A nanobody on the charged face of a cupin

The surface this binder covers has a split character. One part is a strand edge rich in acidic side chains, running into a short stretch of alanine, proline and leucine. Another is a loop crowded with arginines. It belongs to a predicted enzyme of the cupin superfamily from Serpentinimonas maccroryi. The binder is a nanobody, a single antibody domain that reaches its target mostly through three loops, CDR1, CDR2 and CDR3.

Target sequence: MSEHDLFRFGPLPSGEPELSRPRRDRRIAGLPLRQTWDLLDAPLQGARTFSTGLWRCEVGEWAIAFGPTEREVFTVLEGRCRIRRDDGSHVEAGPGQTIHIPPGFTGSFQVLEAVLKVYVIVE
Starting nanobody: DVQLQASGGGSVQAGGSLRLSCVASQNTFRFYKMGWYRQVPGSQRERVALITHTGVSYAGSVEGRFTISRDNAKNSIYLQMNNLKPEDSAVYYCRAKDGDSYWGQGTQVTVSS

This is the structural model for those sequences.
């Protein structure tokens, strides 16, 4: 996919995803398989990037730490998740709902029901 | 899990060159982006250079002087640093990303005037 193309994707992913699991030192619960269809990962001026795609994840939880200029917006298409803060509070999202994760955020990503999301990440 | 090993730092006079290397413990084409960052004591790490599957990008302060490259056969990325300036002195770190970020140990670059 060229960064200069106009294209549409979703709601269902197609093609082979990249597979991963949370780093061992960040796992809180489960051993969830993550599937990423990284449809665009474009370099931006100043050694920054713009990324968008689709993502599936099994039930589980792992710690996250966003970089000082890293920002994510994602919309849940299927399933349910929580973004938990270090103080124990959280924001929850199900289908049709959108979460913004700000730069410098620390906490956890918790999947309550297997998730399909569309994401945009700038950093 | 992924291990990154950065090397190639050292001391050099202004105007000199150095080449940094970063070796990953896994095949580097799995990472959709990799890059180099640098940090001076008391400051946050700053982006230096980035490589994706589609291209490269540089911080403005190093553009035209630094070149990032990737050799997937050696599971490595490199940073060729030419025309070095004292303000390039820092600890340099490599990073790989596949949904998580992985950071290498730093390698010190010192440029004297």
């Amino acid at each position: 996919m060229s960064e200069h193309d106009l294209f549409r994707f979703g709601p269902l992913p197609s093609g082979e995803p990249e597979l991963s699991r949370p780093r061992r030192d960040r796992r809180i619960a489960g051993l969830p398989l993550r599937q990423t269809w990284d449809l665009l990962d474009a370099p931006l001026q100043g050694a920054r990037t713009f990324s968008t795609g689709l993502w599936r994840c099994e039930v589980g939880e792992w710690a996250i730490a966003f970089g000082p200029t890293e920002r994510e917006v994602f919309t849940v298409l299927e399933g349910r998740c929580r973004i938990r803060r270090d103080d124990g509070s959280h924001v929850e999202a199900g289908p049709g709902q959108t979460i913004h994760i700000p730069p410098g955020f620390t906490g956890s990503f918790q999947v309550l029901e297997a998730v399909l999301k569309v994401y945009v990440i700038v950093e | 899990d992924v291990q990154l090993q950065a090397s190639g730092g050292g001391s050099v006079q202004a105007g000199g060159s150095l080449r940094l290397s970063c070796v990953a413990s896994q095949n580097t084409f799995r990472f959709y982006k990799m890059g180099w960052y640098r940090q001076v004591p008391g400051s946050q790490r700053e982006r230096v250079a980035l490589i994706t599957h589609t291209g490269v990008s540089y911080a403005g302060s190093v553009e035209g002087r630094f070149t990032i490259s990737r050799d997937n056969a050696k599971n490595s990325i490199y940073l060729q640093m030419n025309n070095l300036k004292p303000e390039d002195s820092a600890v340099y770190y490599c990073r790989a990303k596949d949904g998580d970020s992985y950071w290498g140990q730093g390698t010190q670059v010192t440029v004297s005037s």

Residues are numbered sequentially along each chain as shown. Structures and binding effects alike were computed, the latter from how a model rated each interface; nothing was measured. Each mutant was built on the running best and compared with it.

In the starting pose, CDR3 Asp100 paired with the target's Arg34, CDR1 Lys33 and CDR3 Arg95 with its Glu123, and CDR2 Leu50 packed on its Ala47 and Thr49.

The first mutant was p.Asp98Asn/p.Asp100Lys, both in CDR3. It was predicted to be very harmful, so the start remained the running best. Asp98 had only grazed the target's Ser20, but the side chain of Asp100 hydrogen-bonded to the backbone of Arg23 and formed a salt bridge with Arg34. The model found no reliable pose for the mutant. A likely reason is that lysine put positive charge where the target is already positive.

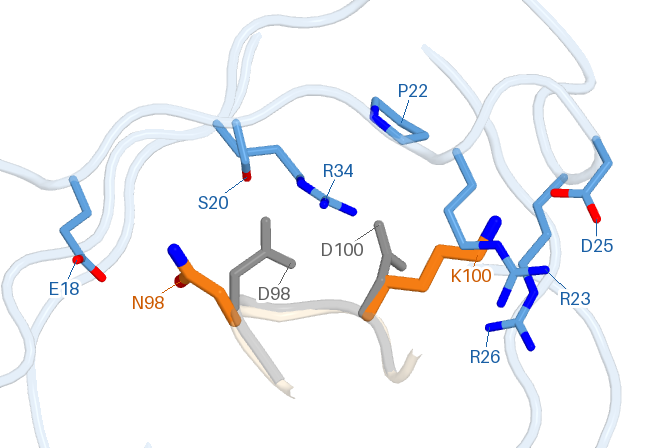
p.Asp98Asn/p.Asp100Lys near target residues Ser20, Arg23 and Arg34. Each close-up shows one of several predicted models, with close polar atoms joined by dashes; only those that persist from model to model count as bonds in the text.

Next came p.Thr54Leu/p.Ser57Met/p.Asp98Asn, two CDR2 swaps and one in CDR3. This mutant was predicted to stabilize the complex, and it became the running best. Thr54 and Ser57 had used their side chains to hydrogen-bond to the target's backbone. Leu54 instead packed on Leu39 and Leu40, and Met57 on Asp41, Ala42, Pro43 and Thr49. Asn98 hydrogen-bonded through its own backbone to Ser20 and Arg34. The pose shifted, moving Lys33 from Glu123 to Asp38 and Asp41. Greasy side chains probably suit this nonpolar stretch, though the three swaps cannot be separated.

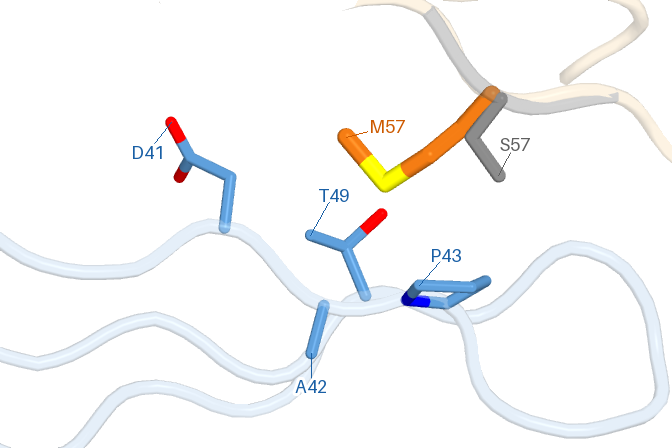
p.Ser57Met near target residues Asp41, Ala42, Pro43 and Thr49.

The mutant p.His53Arg/p.Val56Thr/p.Gly99Asp/p.Ser101Ala changed two positions in CDR2 and two in CDR3. It was predicted to be helpful and became the running best. Asp99 formed a salt bridge with the target's Arg34 and hydrogen bonds with Ser20 and Trp55, where glycine had no side chain to offer. Arg53 traded a hydrogen bond with Glu18 for one to the backbone of Asp38. Residue 101 kept its backbone hydrogen bond to Arg23, and residue 56 had no steady contact before or after. The new acid facing Arg34 is the most plausible source of the gain.

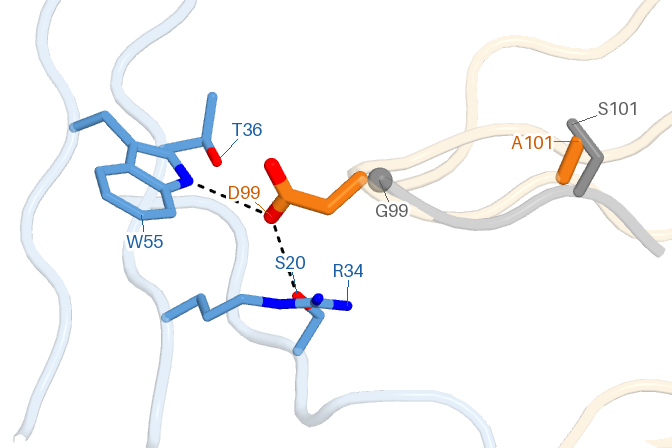
p.Gly99Asp/p.Ser101Ala near target residues Ser20, Arg34 and Trp55.

Then p.Phe31Arg/p.Lys33Asp/p.Leu54Gly altered CDR1 twice and CDR2 once. It was predicted to destabilize the complex strongly, and the running best stayed. Lys33 had formed salt bridges with the target's Asp38 and Asp41; Asp33 sat close to Asp41 with the same charge. Gly54 lost the packing of leucine on Leu40, while Arg31 still packed on Glu18. Repulsion between acids at position 33 probably contributed.

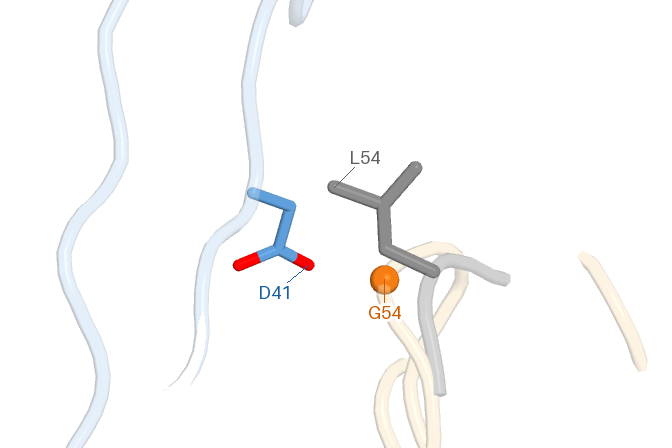
p.Leu54Gly near target residue Asp41.

In p.Lys33Arg/p.Leu54Thr/p.Tyr102Arg, one residue changed in each CDR. The mutant was predicted to be very harmful and was not carried forward. Before the swaps, Lys33 paired with Asp38 and Asp41, Leu54 packed on Leu40 and Asp41, and Tyr102 packed on Arg23. Afterward, no dependable pose emerged. Arg33 kept the positive charge, so charge there does not explain the result; Arg102, set against the target's own Arg23, may have been a problem.

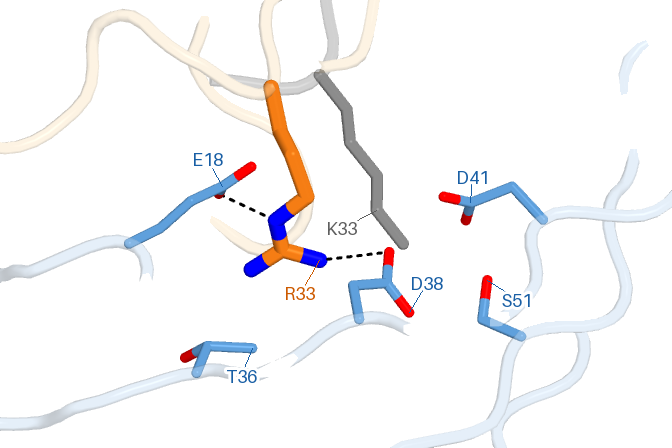
p.Lys33Arg near target residues Glu18, Asp38, Asp41 and Ser51.

The mutant p.Lys33Arg/p.Asp99Asn/p.Asp100Leu joined a CDR1 swap to two in CDR3. It was predicted to be severely harmful, leaving the running best in place. Asp99 and Asp100 had both formed salt bridges with the target's Arg34. Neither asparagine nor leucine carries a charge, and the model again could not place the binder with confidence. Losing both acids is a reasonable explanation, though Lys33 changed as well.

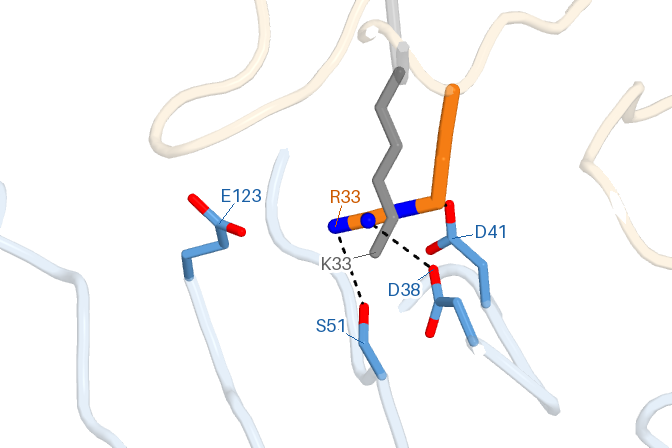
p.Lys33Arg near target residues Asp38, Asp41, Ser51 and Glu123.

With p.Tyr32Gln/p.Asp99Ser/p.Asp100Gly, the same CDR3 pair changed alongside a CDR1 residue. The complex was predicted to be strongly destabilized, and the running best held. Tyr32 had made only slight contact with the target's Glu18. Serine is polar but uncharged, and glycine has no side chain, so nothing was left at these two positions to pair with Arg34. That probably mattered, although the mutant gave no trustworthy pose to inspect.

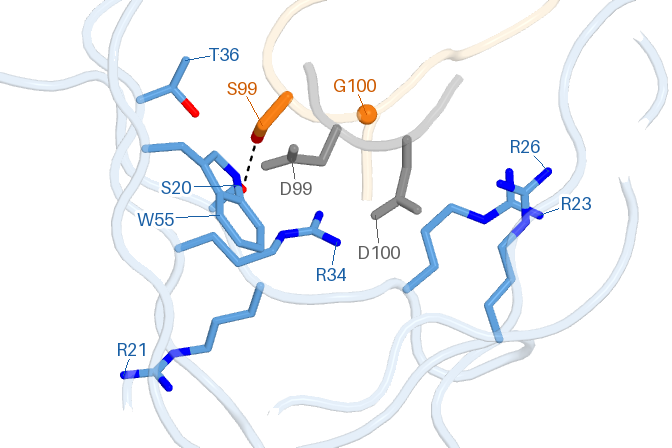
p.Asp99Ser/p.Asp100Gly near target residues Ser20, Arg23, Arg34 and Trp55.

Two CDR2 swaps followed, p.Thr52Tyr/p.Leu54Arg. Together they were predicted to be very harmful, and the running best was kept. Thr52 had packed on and hydrogen-bonded to the target's Asp41, next to Leu54 on Leu40 and Asp41. Both replacements are larger, and may not have fitted this close contact. Without a confident pose, that remains a guess.

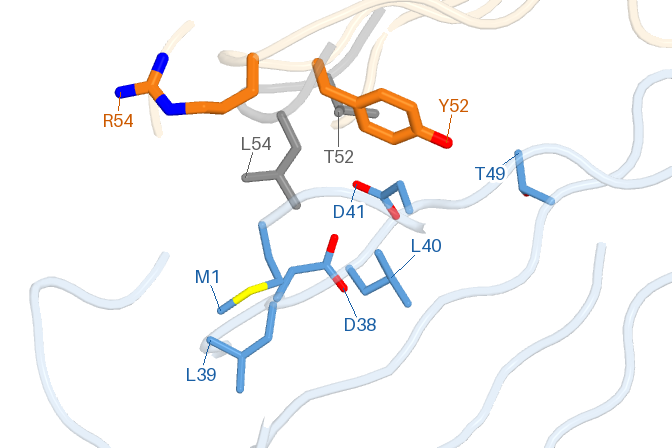
p.Thr52Tyr/p.Leu54Arg near target residues Leu39, Leu40 and Asp41.

The mutant p.Phe31Met/p.Tyr32Thr/p.Lys33Tyr/p.Asn98Arg rewrote three neighbors in CDR1 and one CDR3 residue. It was predicted to be greatly destabilizing, so the running best did not change. Met31 lost the packing of phenylalanine on Glu18, and Thr32 made only light contacts. Tyr33 packed on Thr49 and hydrogen-bonded to Glu123, but could not replace lysine's salt bridges with Asp38 and Asp41. Arg98 did gain one with Glu18. The missing positive charge at position 33 may have outweighed that gain.

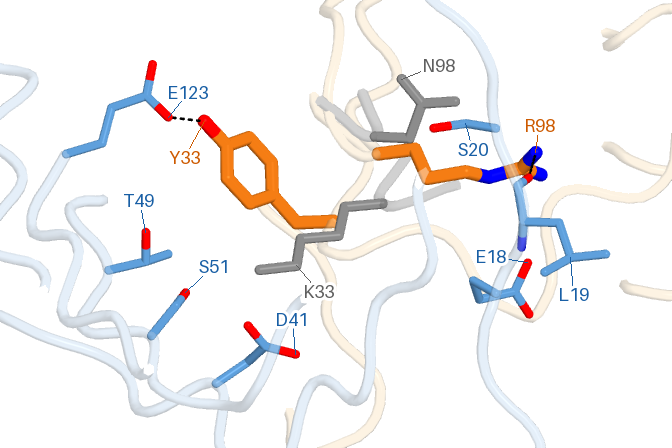
p.Lys33Tyr/p.Asn98Arg near target residues Glu18, Asp41, Thr49 and Glu123.

In p.Tyr32Arg/p.Met57Ala, one swap fell in CDR1 and the other in CDR2. The pair was predicted to be helpful, and this mutant became the running best. Arg32 packed on the target's Glu18, Asp38 and Asp41 and formed salt bridges with Glu18 and Asp41. Lys33 moved back to Thr49 and Glu123. Ala57 gave up most of methionine's packing, touching Pro43, Leu44 and Ala47 only lightly. Arginine's positive charge among acids probably more than paid for that.

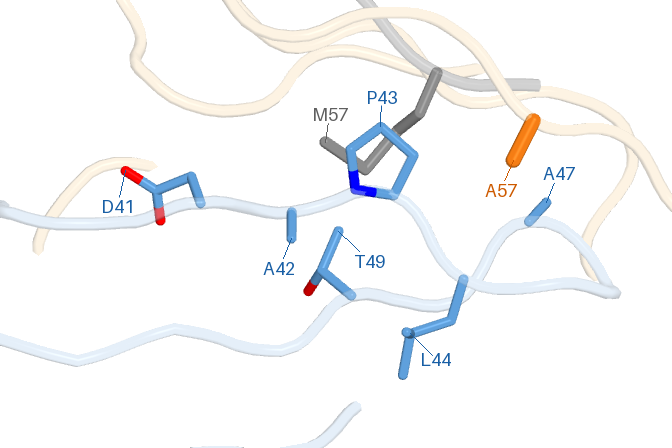
p.Met57Ala near target residues Asp41, Ala42, Pro43 and Thr49.

Position 32 changed again in p.Arg32Asp/p.Ala59Gly/p.Tyr102Pro, with one swap in each CDR region. The mutant was predicted to be extremely harmful and was set aside. Ala59, at the end of CDR2, had only brushed Gly46 and Ala47, while Tyr102 had packed on Arg23. Asp32 would face the target's acids with the same charge, a likely source of trouble, but no credible pose was available to confirm it.

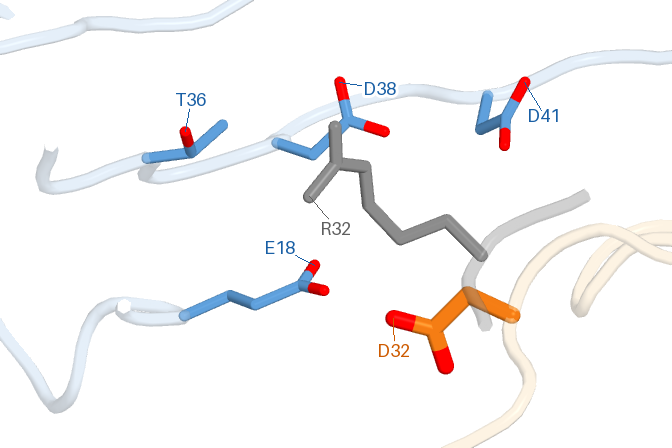
p.Arg32Asp near target residues Glu18, Asp38 and Asp41.

The mutant p.Leu54Phe/p.Ala59Leu/p.Asp99Glu/p.Tyr102Lys combined two CDR2 swaps with two in CDR3. It was predicted to destabilize the complex by a wide margin, and the running best stood. Phe54 packed on Met1, Ser2, Glu3, Leu40 and Asp41, and Leu59 touched as lightly as alanine had. Glu99 kept the salt bridge with Arg34 but lost the hydrogen bonds with Ser20, Thr36 and Trp55. Lys102 lost contact with Arg23, perhaps because their like charges repel.

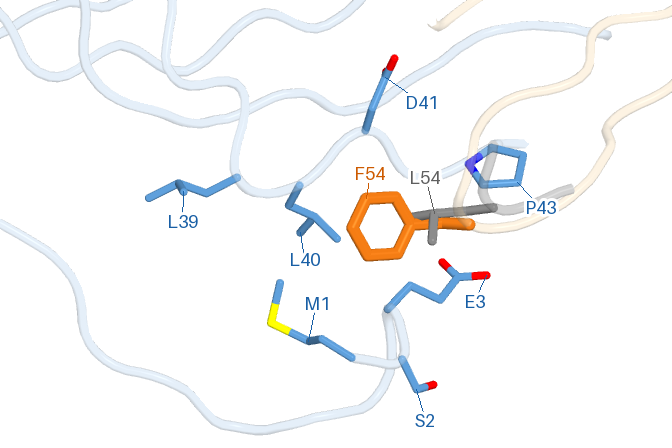
p.Leu54Phe near target residues Met1, Glu3, Leu40 and Asp41.

Then came p.Tyr58Gln/p.Ala59Leu/p.Asp99Phe, with two swaps in CDR2 and one in CDR3. This too was predicted to be very harmful, and it was not kept. Gln58 packed on Pro43 and Ala47 and reached the backbone of Leu44, replacing tyrosine's backbone hydrogen bond with Gly46. Phe99 packed on Thr36, Trp55, Tyr119 and Ile121, but an aromatic ring cannot form aspartate's salt bridge with Arg34, which may explain much of the loss.

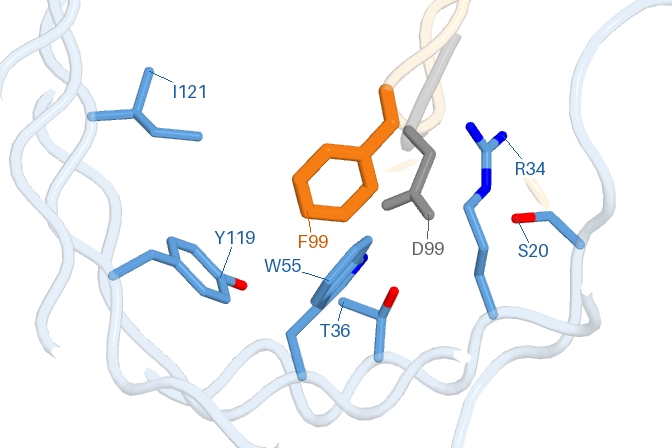
p.Asp99Phe near target residues Arg34, Thr36, Trp55 and Tyr119.

The mutant p.Arg32Gln/p.Gly55Ile/p.Tyr58Arg paired a CDR1 swap with two in CDR2. It was predicted to be harmful, though less drastically than many others, and the running best remained. Gln32 packed on Glu18 and Thr36 and hydrogen-bonded to Thr36, without arginine's salt bridges. Ile55 gained packing on Asp41, Ala42 and Pro43, while Arg58 lost the backbone hydrogen bond with Gly46. Removing the charge at position 32 is a plausible cause.

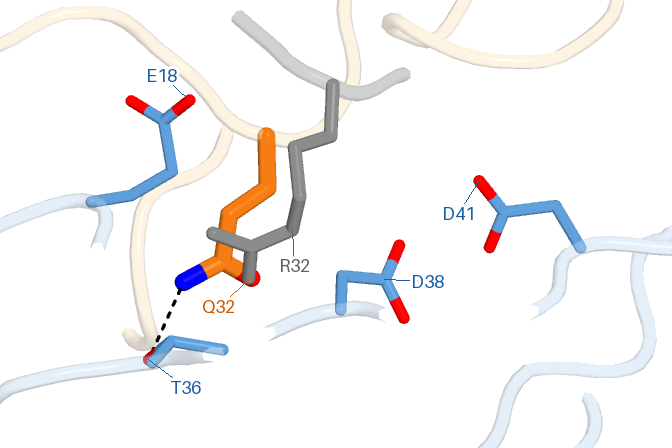
p.Arg32Gln near target residues Glu18, Thr36, Asp38 and Asp41.

In p.Thr56Val/p.Arg95Gln/p.Ala101Glu/p.Tyr102Phe, one CDR2 swap accompanied three in CDR3. The mutant was predicted to destabilize the complex, again without the largest kind of drop, and was not adopted. Val56 touched Pro43 as faintly as threonine had. Glu101 kept its backbone hydrogen bond to Arg23 and added a salt bridge with Arg26, and Phe102 still packed on Arg23. Gln95, however, lost arginine's salt bridge with Glu123, the likeliest weak point.

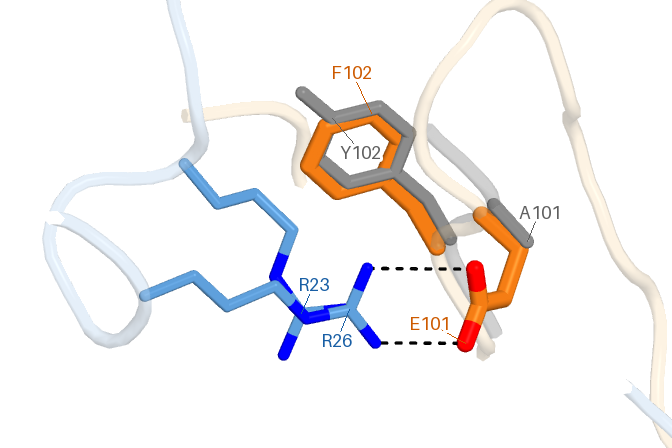
p.Ala101Glu/p.Tyr102Phe near target residues Arg23 and Arg26.

The mutant p.Leu50Lys/p.Ala57Thr made two swaps in CDR2. It was predicted to be very harmful, leaving the running best unchanged. Leu50 had packed on Pro43, Ala47 and Thr49; Lys50 instead formed a salt bridge with Asp41 and a hydrogen bond with Thr49. Thr57 packed on Pro43, but the pose shifted and Arg32 lost its contacts with Asp41. Putting a charge in place of greasy packing probably cost more than it returned.

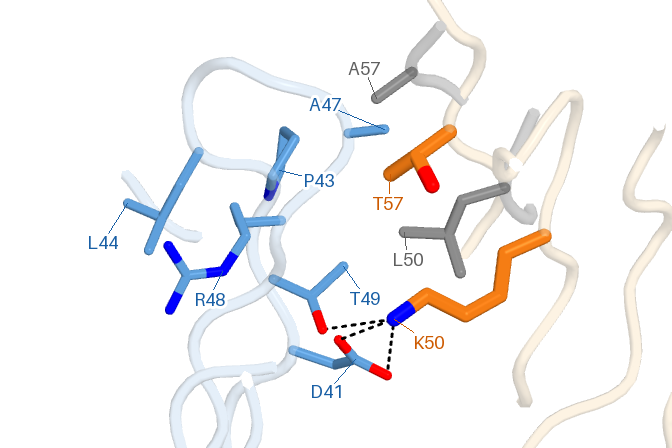
p.Leu50Lys/p.Ala57Thr near target residues Asp41, Pro43, Ala47 and Thr49.

That was the last trial, so the p.Tyr32Arg/p.Met57Ala mutant, with the swaps it inherited, finished as the overall best. It was predicted to be far more stable in complex than the start.

Final nanobody: DVQLQASGGGSVQAGGSLRLSCVASQNTFRFRKMGWYRQVPGSQRERVALITRLGTAYAGSVEGRFTISRDNAKNSIYLQMNNLKPEDSAVYYCRAKNDDAYWGQGTQVTVSS

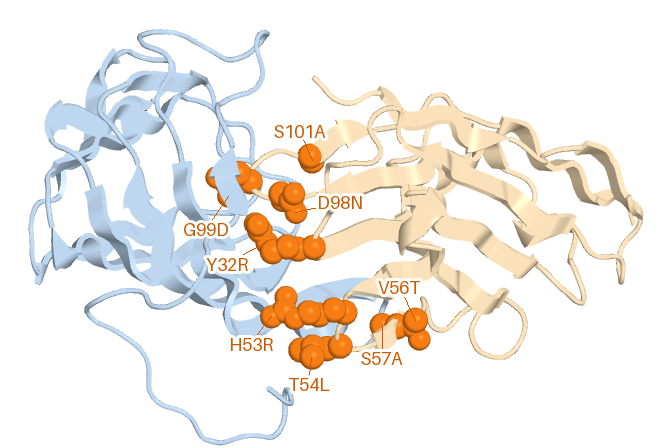
The whole final complex, with the target in pale blue, the binder in pale orange, and the side chains that differ from the start as orange spheres.

What does this target want from a binder? The predictions favor matching its charges. In CDR3, aspartates at 99 and 100 face Arg34, and every mutant that replaced either one fared much worse, always alongside other swaps. Even glutamate at 99 came with lost hydrogen bonds. In CDR1, positive side chains at 32 and 33 suit the acids Glu18, Asp38, Asp41 and Glu123. Arginine did well at 32, but lysine is the safer choice at 33, since both mutants with arginine there fared badly. Arg95 is worth keeping for Glu123.

CDR2 calls for a different approach: leucine at 50 and 54, against the nonpolar stretch and its surroundings, with a small alanine tolerated at 57. Tyrosine at 102 is best left resting on Arg23. The things to avoid are acids at 32 or 33, a lysine at 100, and positive charge at 102. Because nearly every mutant combined several swaps, these are leanings from predictions, not proven rules for single residues.